Mutational trials of a minibinder against a PqqD family chaperone

The target was the PqqD family peptide modification chaperone from Candidatus Aenigmatarchaeota archaeon.

Target sequence: MLENKKPLLAKNLKIIEYVGILYATFDGERIWEIDRGTYAVMRMCDGKKTVKEIAKEIAEKIDSTVEDVLPTLERILTDLEKHKFITFL

Starting minibinder: NNSSFFSIRDIDEIADEDSRFLIALSFLIAFLYYKEEGDKEEAEEYLEVLARFVKKNLKGSPNFEKLKKIIRKYLKDDKDYLDEFLSLIA

This is the structural model for those sequences.
Amino acid sequence: MLENKKPLLAKNLKIIEYVGILYATFDGERIWEIDRGTYAVMRMCDGKKTVKEIAKEIAEKIDSTVEDVLPTLERILTDLEKHKFITFL
Amino acid sequence: NNSSFFSIRDIDEIADEDSRFLIALSFLIAFLYYKEEGDKEEAEEYLEVLARFVKKNLKGSPNFEKLKKIIRKYLKDDKDYLDEFLSLIA
């Protein structure tokens, strides 16, 4: 299932910050605004950590459990994959 | 949970001219960072992204000419990059 897959951030996605707002683009023509929580997840998508391992790191940071974090994390990663911002290895 | 906390939003139709100008400057800053780090591949990718963004979103505005002046100043000693940028926005 998804929790054992290793998400990898797209190498050709360019991200910049302006006045606390994050903008992502592949080519400069289509631009997406992304929030900081989504960006924090994207930064963890190194192709080496599993979804479960990422959930564990998040749970530790926010004093929660993997069980509580995992459903939301999987939803975020599904959205990221839909936009082609990540792939699952 | 907060919907604004986890969002990906297409902004192609929403950014005003001043925001478009400042976004372009942010791409320029990213380009300059990678150029100074010696990361030629990443610098070239950000230059291309900057140029395409500028051509689509700033061409025909007063901020377009302002941006060109800024880029000529910062790339005055980097003729290859400057020529590439100007070619891409032509």

All structures here were computed, and every statement about binding rests on calculation rather than experiment.

Trial 1 introduced p.Asp10Tyr, p.Ile11Leu and p.Ser26Ala into the binder. Asp10 had formed a salt bridge with target Arg30, Ile11 had rested against target Tyr23, Ile31 and Glu33, and Ser26 against target Ile16. The modelled interface improved, and this design became the current lead. Leu11 and Ala26 kept the old contacts, while Tyr10 lay against target Arg30 and Trp32. An aromatic face may have suited those flat side chains, although the mutations were not separated.

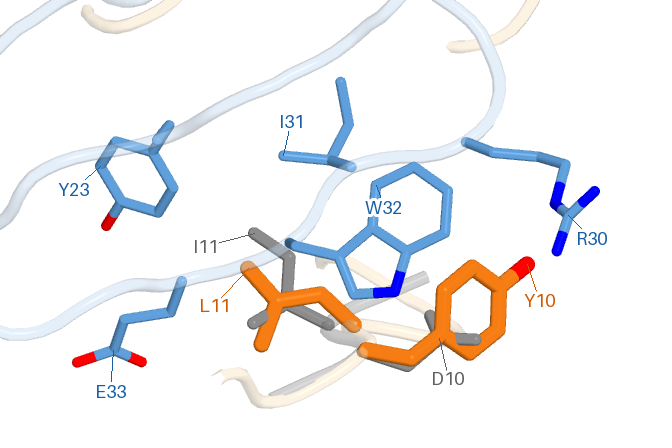
Binder p.Ile11Leu and p.Asp10Tyr near target Tyr23 and Arg30 to Glu33, with old side chains gray, new ones orange and target residues blue. The close-ups each come from a single predicted structure, whose polar contacts are dashed; the discussion ignores those that don't recur across predictions.

Trial 2 combined p.Phe5Gly, p.Ile8Leu and p.Glu42Tyr. Phe5 had grazed target Asp35, Ile8 had nestled among target Trp32, Ile34, Thr38, Asp79, Leu80, His83 and Phe85, and Glu42 had paired with target Lys14. The predicted effect was strongly negative, and no reliable binding mode emerged. A poorer fit in the largely hydrophobic pocket or the loss of a charge pair could have been responsible.

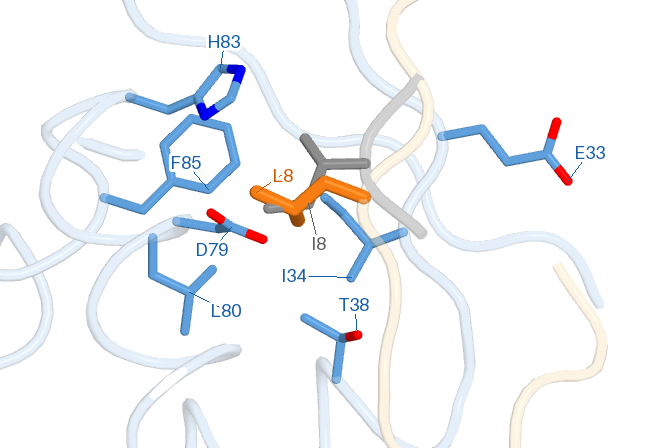
Binder p.Ile8Leu with target residues including Ile34, Leu80, His83 and Phe85.

In trial 3, the mutations were p.Leu22Ile, p.Tyr46Asp and p.Phe53Leu. Leu22 had touched target Tyr18, Tyr46 had lain against target Lys14 and hydrogen-bonded to the Ile15 backbone, and Phe53 had covered target Gly28 and Ile31. This variant was predicted to bind far worse and could not be placed with confidence. Removing two aromatic rings plausibly cost too much packing surface.

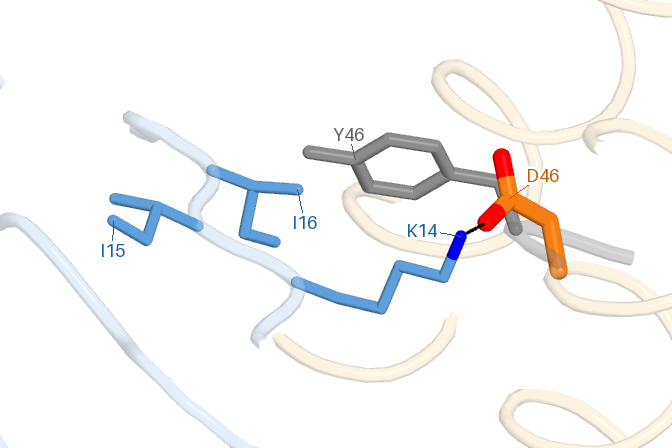
Binder p.Tyr46Asp beside target Lys14, Ile15 and Ile16.

Trial 4 tested p.Leu22Phe alone, at the helical position facing target Tyr18. The mutation was predicted to stabilize the complex and was carried forward. Phe22 had the same partner, so the gain probably came from a ring meeting the tyrosine more broadly than leucine had.

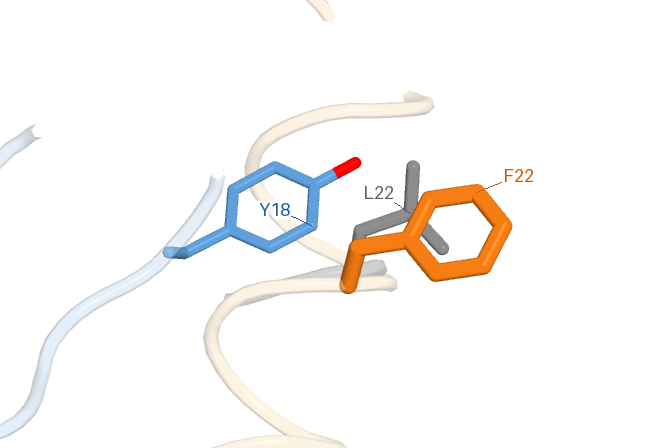
Binder p.Leu22Phe beside target Tyr18.

Trial 5 brought together p.Phe5Glu, p.Glu37Lys and p.Tyr46Trp. Phe5 had only brushed target Asp35, Glu37 had no lasting contact, and Tyr46 had engaged target Lys14 and the Ile15 backbone. The set was expected to help, and all three entered the current lead. Trp46 gave up the hydrogen bond but spanned target Lys14 and Ile16, and binder Ile23 also reached Ile16. With Glu5 and Lys37 still peripheral, the larger ring was a likely but unproven contributor.

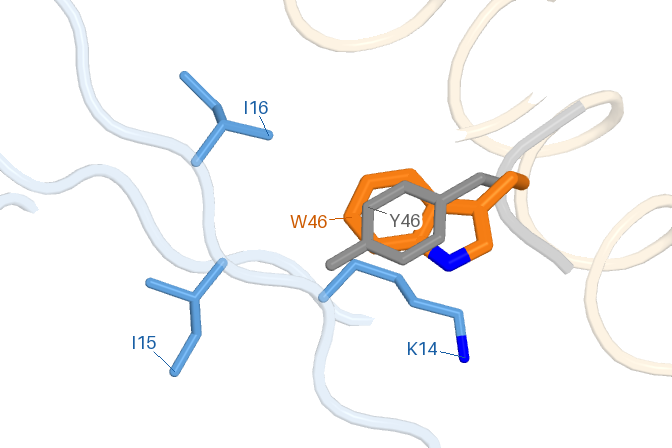
Binder p.Tyr46Trp beside target Lys14, Ile15 and Ile16.

In trial 6, p.Val49Leu lengthened a side chain that sat against target Asp27 and Gly28. The modelled interface deteriorated sharply. Leu49 additionally reached target Lys14, but binder Ile23 lost target Ile16 and binder Arg52 lost target Gly28. The site seemed sensitive to shape, with leucine perhaps shifting the helix against the target loop.

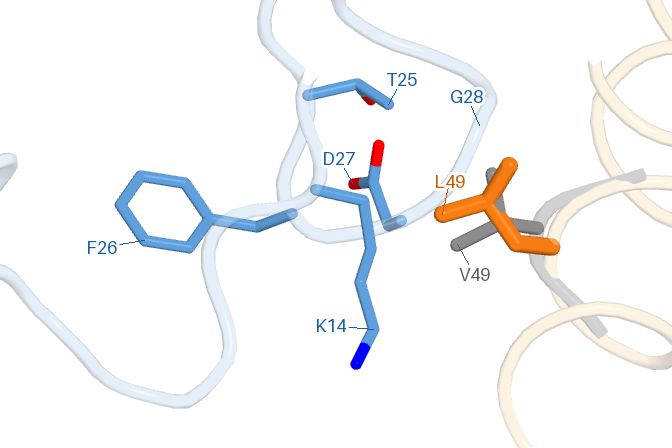
Binder p.Val49Leu with target Lys14 and Thr25 to Gly28.

Trial 7 comprised p.Phe6Lys, p.Tyr10Phe and p.Val49Ala. Phe6 had leaned on target Gly37, Thr72 and Ile76, Tyr10 on target Arg30 and Trp32, and Val49 on target Asp27 and Gly28. Together they were predicted to destabilize the complex severely. Lys6 found no stable partner, whereas Phe10 retained its contacts. Ala49 exchanged Gly28 for target Lys14, and the salt bridge from binder Glu42 to Lys14 disappeared. Lost hydrophobic packing at position 6 or 49 was a possible cause.

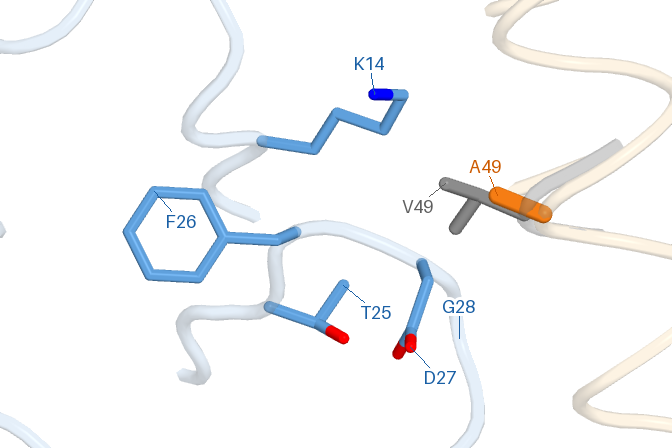
Binder p.Val49Ala with target Lys14 and Thr25 to Gly28.

Trial 8 applied p.Ser3Leu, p.Arg52Phe and p.Asn57Arg. Ser3 and Asn57 had lightly touched target Arg75 and Gly28, respectively, and Arg52 had lain along target Asp27, Gly28 and Glu29. The predicted effect was negative. Leu3 reached target Thr72 and Arg75, but Phe52 lost Gly28, and Arg57 bonded to the Glu29 backbone while binder Lys56 ceased to do so. The acidic loop may have preferred arginine to a neutral ring at position 52.

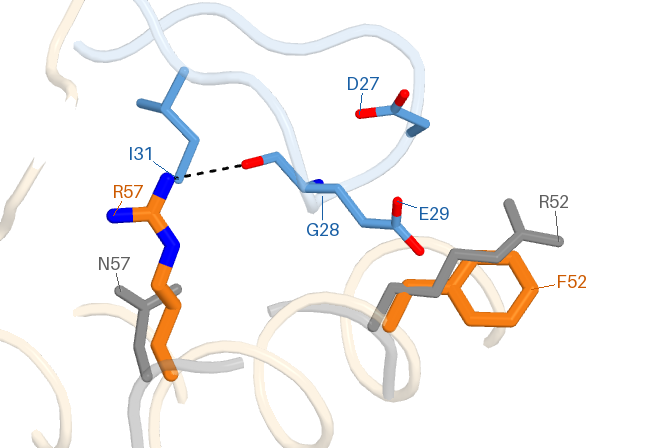
Binder p.Arg52Phe and p.Asn57Arg near target Asp27, Gly28, Glu29 and Ile31.

Trial 9 made the single mutation p.Tyr10Val, replacing the ring that lay against target Arg30 and Trp32. Binding was predicted to be much worse. Val10 touched only Arg30, suggesting that a short side chain could not supply useful packing against the tryptophan.

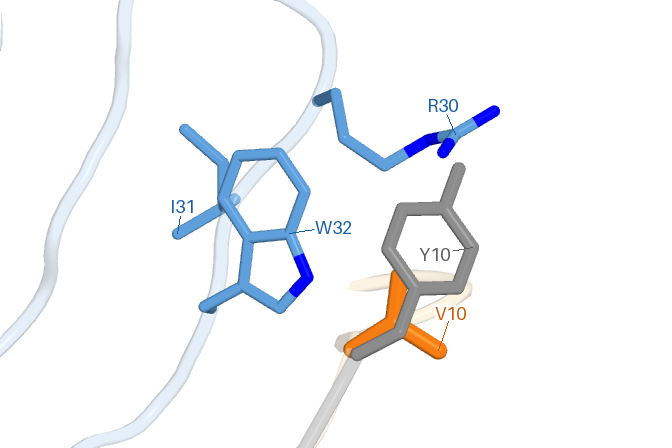
Binder p.Tyr10Val beside target Arg30, Ile31 and Trp32.

Trial 10 joined p.Ser7Ala, p.Trp46Tyr and p.Val49Asn. Ser7 had made backbone hydrogen bonds with target Asp35 and Thr38, Trp46 had covered target Lys14 and Ile16, and Val49 had met target Asp27 and Gly28. The combination was expected to hurt badly, and it yielded no trustworthy model of the complex. Earlier leads had accommodated Tyr46, so reversion alone seemed an insufficient explanation; a polar residue at position 49 was one suspect.

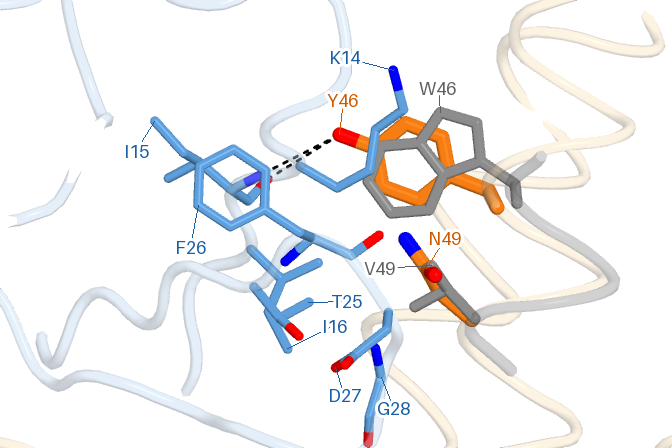
Binder p.Val49Asn and p.Trp46Tyr with target Lys14 to Ile16 and Thr25 to Gly28.

In trial 11, p.Ser19Gln altered a residue in marginal contact with target Tyr18. The modelled interface deteriorated. Gln19 merely skimmed target Glu33. Some contacts appeared elsewhere, but binder Ile23 lost target Ile16 and Tyr18, and binder Ala26 also lost Ile16. Glutamine may have unsettled this helix without securing a partner of its own.

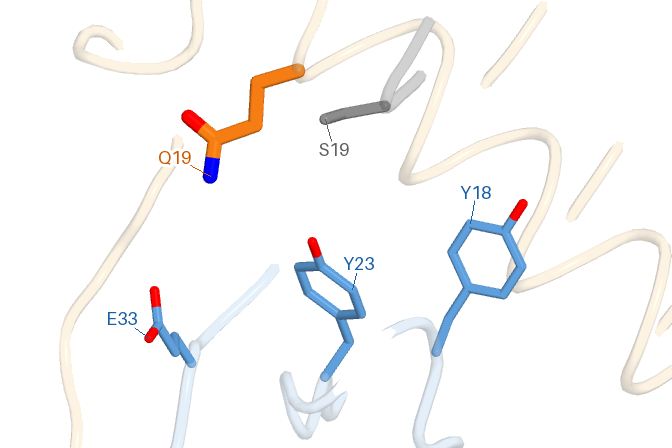
Binder p.Ser19Gln near target Tyr18, Tyr23 and Glu33.

Trial 12 examined p.Phe27Tyr, at a ring resting on target Ile16 and Thr25. Predicted binding was essentially unchanged, and the current lead was retained. Tyr27 kept both partners, and its hydroxyl apparently added nothing useful.

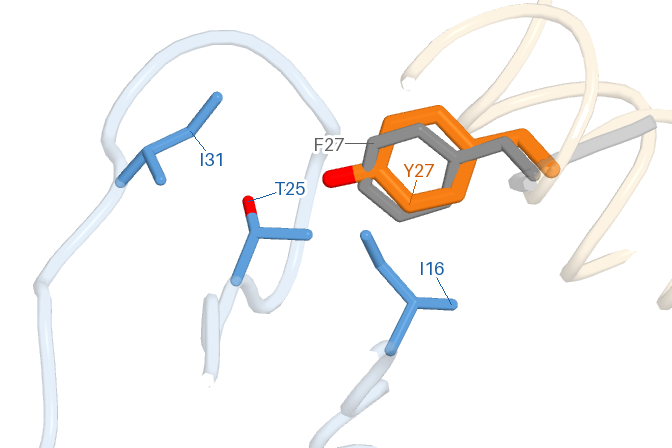
Binder p.Phe27Tyr near target Ile16, Thr25 and Ile31.

Trial 13 isolated p.Tyr10Phe, removing the hydroxyl from the ring against target Arg30 and Trp32. The predicted effect was neutral, so Tyr10 stayed. Phe10 preserved both contacts, which implied that the ring mattered more than the hydroxyl and that this mutation was unlikely to explain trial 7.

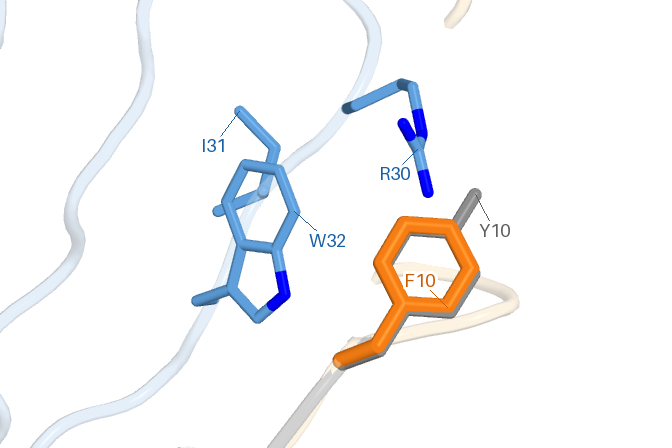
Binder p.Tyr10Phe beside target Arg30, Ile31 and Trp32.

Trial 14 consisted of p.Tyr10His, p.Ala26Ser and p.Phe53Gln. Tyr10 had contacted target Arg30 and Trp32, Ala26 target Ile16, and Phe53 target Gly28 and Ile31. The variant was predicted to bind considerably worse. His10 kept its partners and added a hydrogen bond to Arg30, and Ser26 still touched Ile16, but Gln53 no longer reached Ile31. All three mutations increased polarity, which may have weakened hydrophobic packing overall.

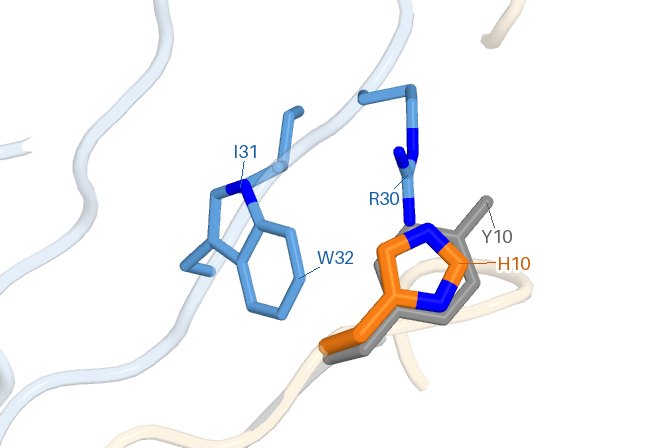
Binder p.Tyr10His beside target Arg30, Ile31 and Trp32.

Trial 15 introduced p.Arg9Asn, p.Val49Lys and p.Lys56Asn. Arg9 had held target Glu33 through a backbone hydrogen bond and a salt bridge, Val49 had abutted target Asp27 and Gly28, and Lys56 had bonded to the backbone of target Glu29. The predicted effect was heavily negative, with no dependable docked arrangement. Removing positive charges near glutamates and putting a long side chain at position 49 could each have contributed.

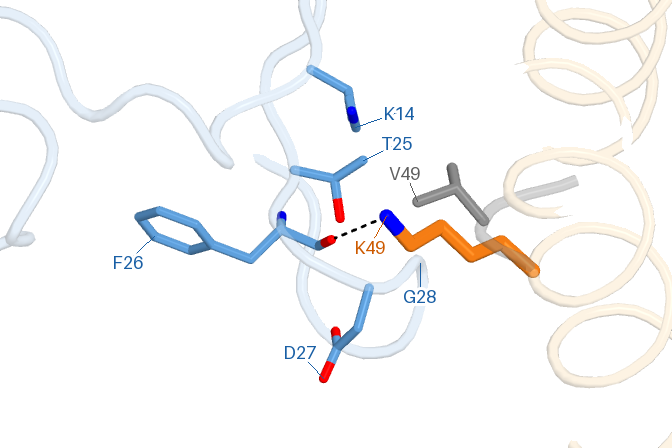
Binder p.Val49Lys with target Lys14 and Thr25 to Gly28.

Trial 16 changed adjacent loop residues through p.Glu5Asp, p.Phe6Lys and p.Ser7Gly. Glu5 had grazed target Asp35, Phe6 had contacted target Gly37, Thr72 and Ile76, and Ser7 had bonded to target Asp35 and Thr38. The modelled interface was about as good as before, and the mutations were not adopted. Asp5 and Lys6 made no persistent contacts, but Gly7 kept the backbone pairing with Asp35, while binder Ile8 gained target Ile34 and binder Leu11 gained target Trp32. Phe6 thus appeared dispensable in this setting, pointing indirectly to Ala49 in trial 7.

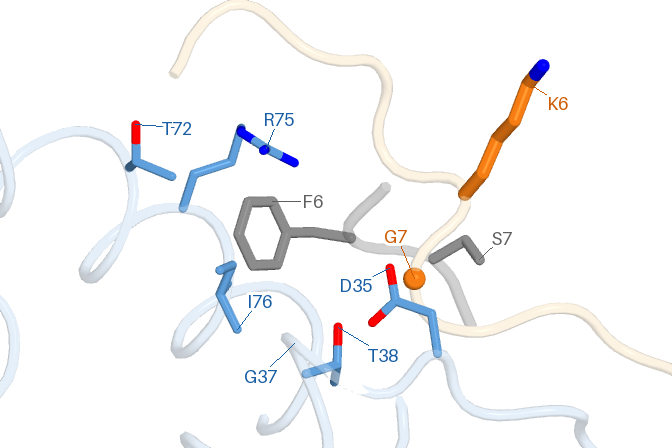
Binder p.Ser7Gly and p.Phe6Lys near target residues including Asp35, Thr38, Thr72 and Ile76.

In trial 17, p.Val49His placed a ring where valine had met target Asp27 and Gly28. It was predicted to destabilize the complex greatly. His49 added contacts with target Lys14 and Phe26, including a hydrogen bond to the Phe26 backbone, yet binder Arg52 lost target Glu29 and binder Phe53 lost its packing on Gly28. As with leucine, the extra reach seemed to come at the neighbours' expense.

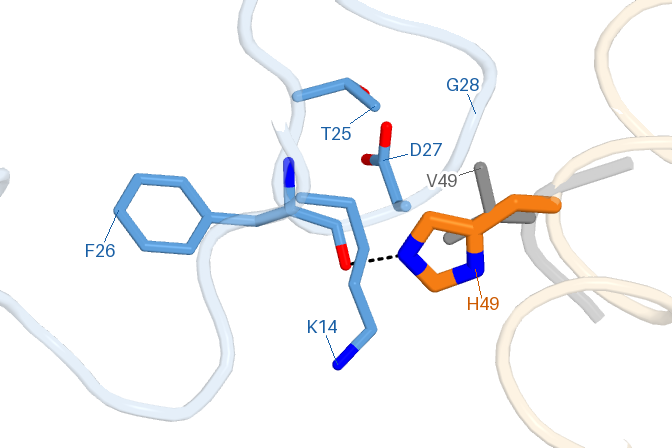
Binder p.Val49His with target Lys14 and Thr25 to Gly28.

Trial 18 combined p.Ser19Lys, p.Asn57Tyr and p.Ile89Val. Ser19 and Asn57 had scarcely reached target Tyr18 and Gly28, respectively, and Ile89 had no consistent target contact. The predicted effect was positive, making this the current lead. Lys19 lay against target Tyr18 and Tyr23 and hydrogen-bonded to the latter, while Tyr57 bonded to the backbone of target Glu29. Unlike glutamine, lysine may have offered the length and charge that suit tyrosine rings, although no mutation was tested alone.

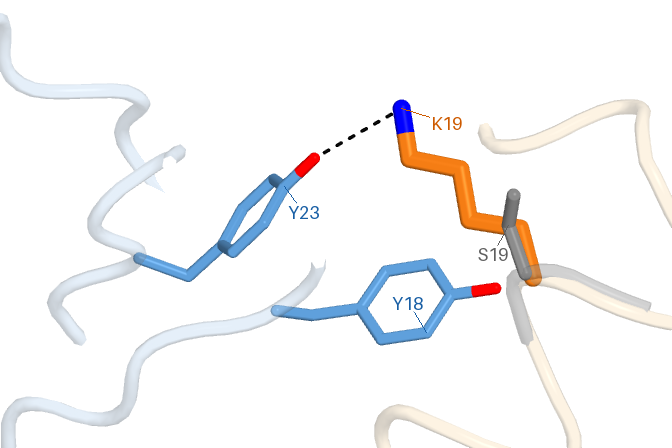
Binder p.Ser19Lys beside target Tyr18 and Tyr23.

The best design carried the mutations of trials 1, 4, 5 and 18. It had a confidently modelled interface and was predicted to bind far better than the starting minibinder.

Final minibinder: NNSSEFSIRYLDEIADEDKRFFIALAFLIAFLYYKEKGDKEEAEEWLEVLARFVKKYLKGSPNFEKLKKIIRKYLKDDKDYLDEFLSLVA

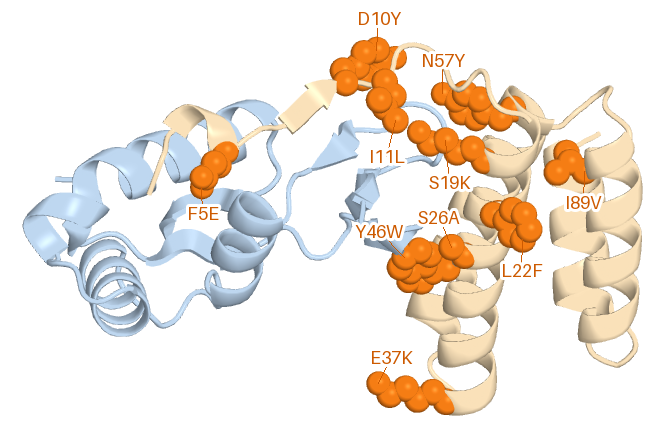
The final complex, with the target pale blue, the binder pale orange and side chains that differ from the start as orange spheres.

Overall, the predictions favored a short binder strand paired with target Ile31 to Asp35, with Ile8 in the hydrophobic pocket and Arg9 beside target Glu33, although neither residue was varied alone. The clearest preferences were for tyrosine or phenylalanine at binder position 10, against target Arg30 and Trp32, and phenylalanine at 22, against target Tyr18. The best design also had aromatic rings at 27, 46 and 53, covering target Ile16 and Ile31, and Lys19 against the target tyrosines. Binder Glu42 and Glu45 complemented target Lys14, while Arg52 and Lys56 faced the target's acidic loop.

The predictions favored keeping compact Val49 against that loop, since every variant replacing it fared much worse. They disfavored valine at 10, glutamine at 19, and combinations that removed aromatic packing from the binder's helices or broke its charge pairs. Added contacts were not expected to help where they displaced those of neighbouring residues.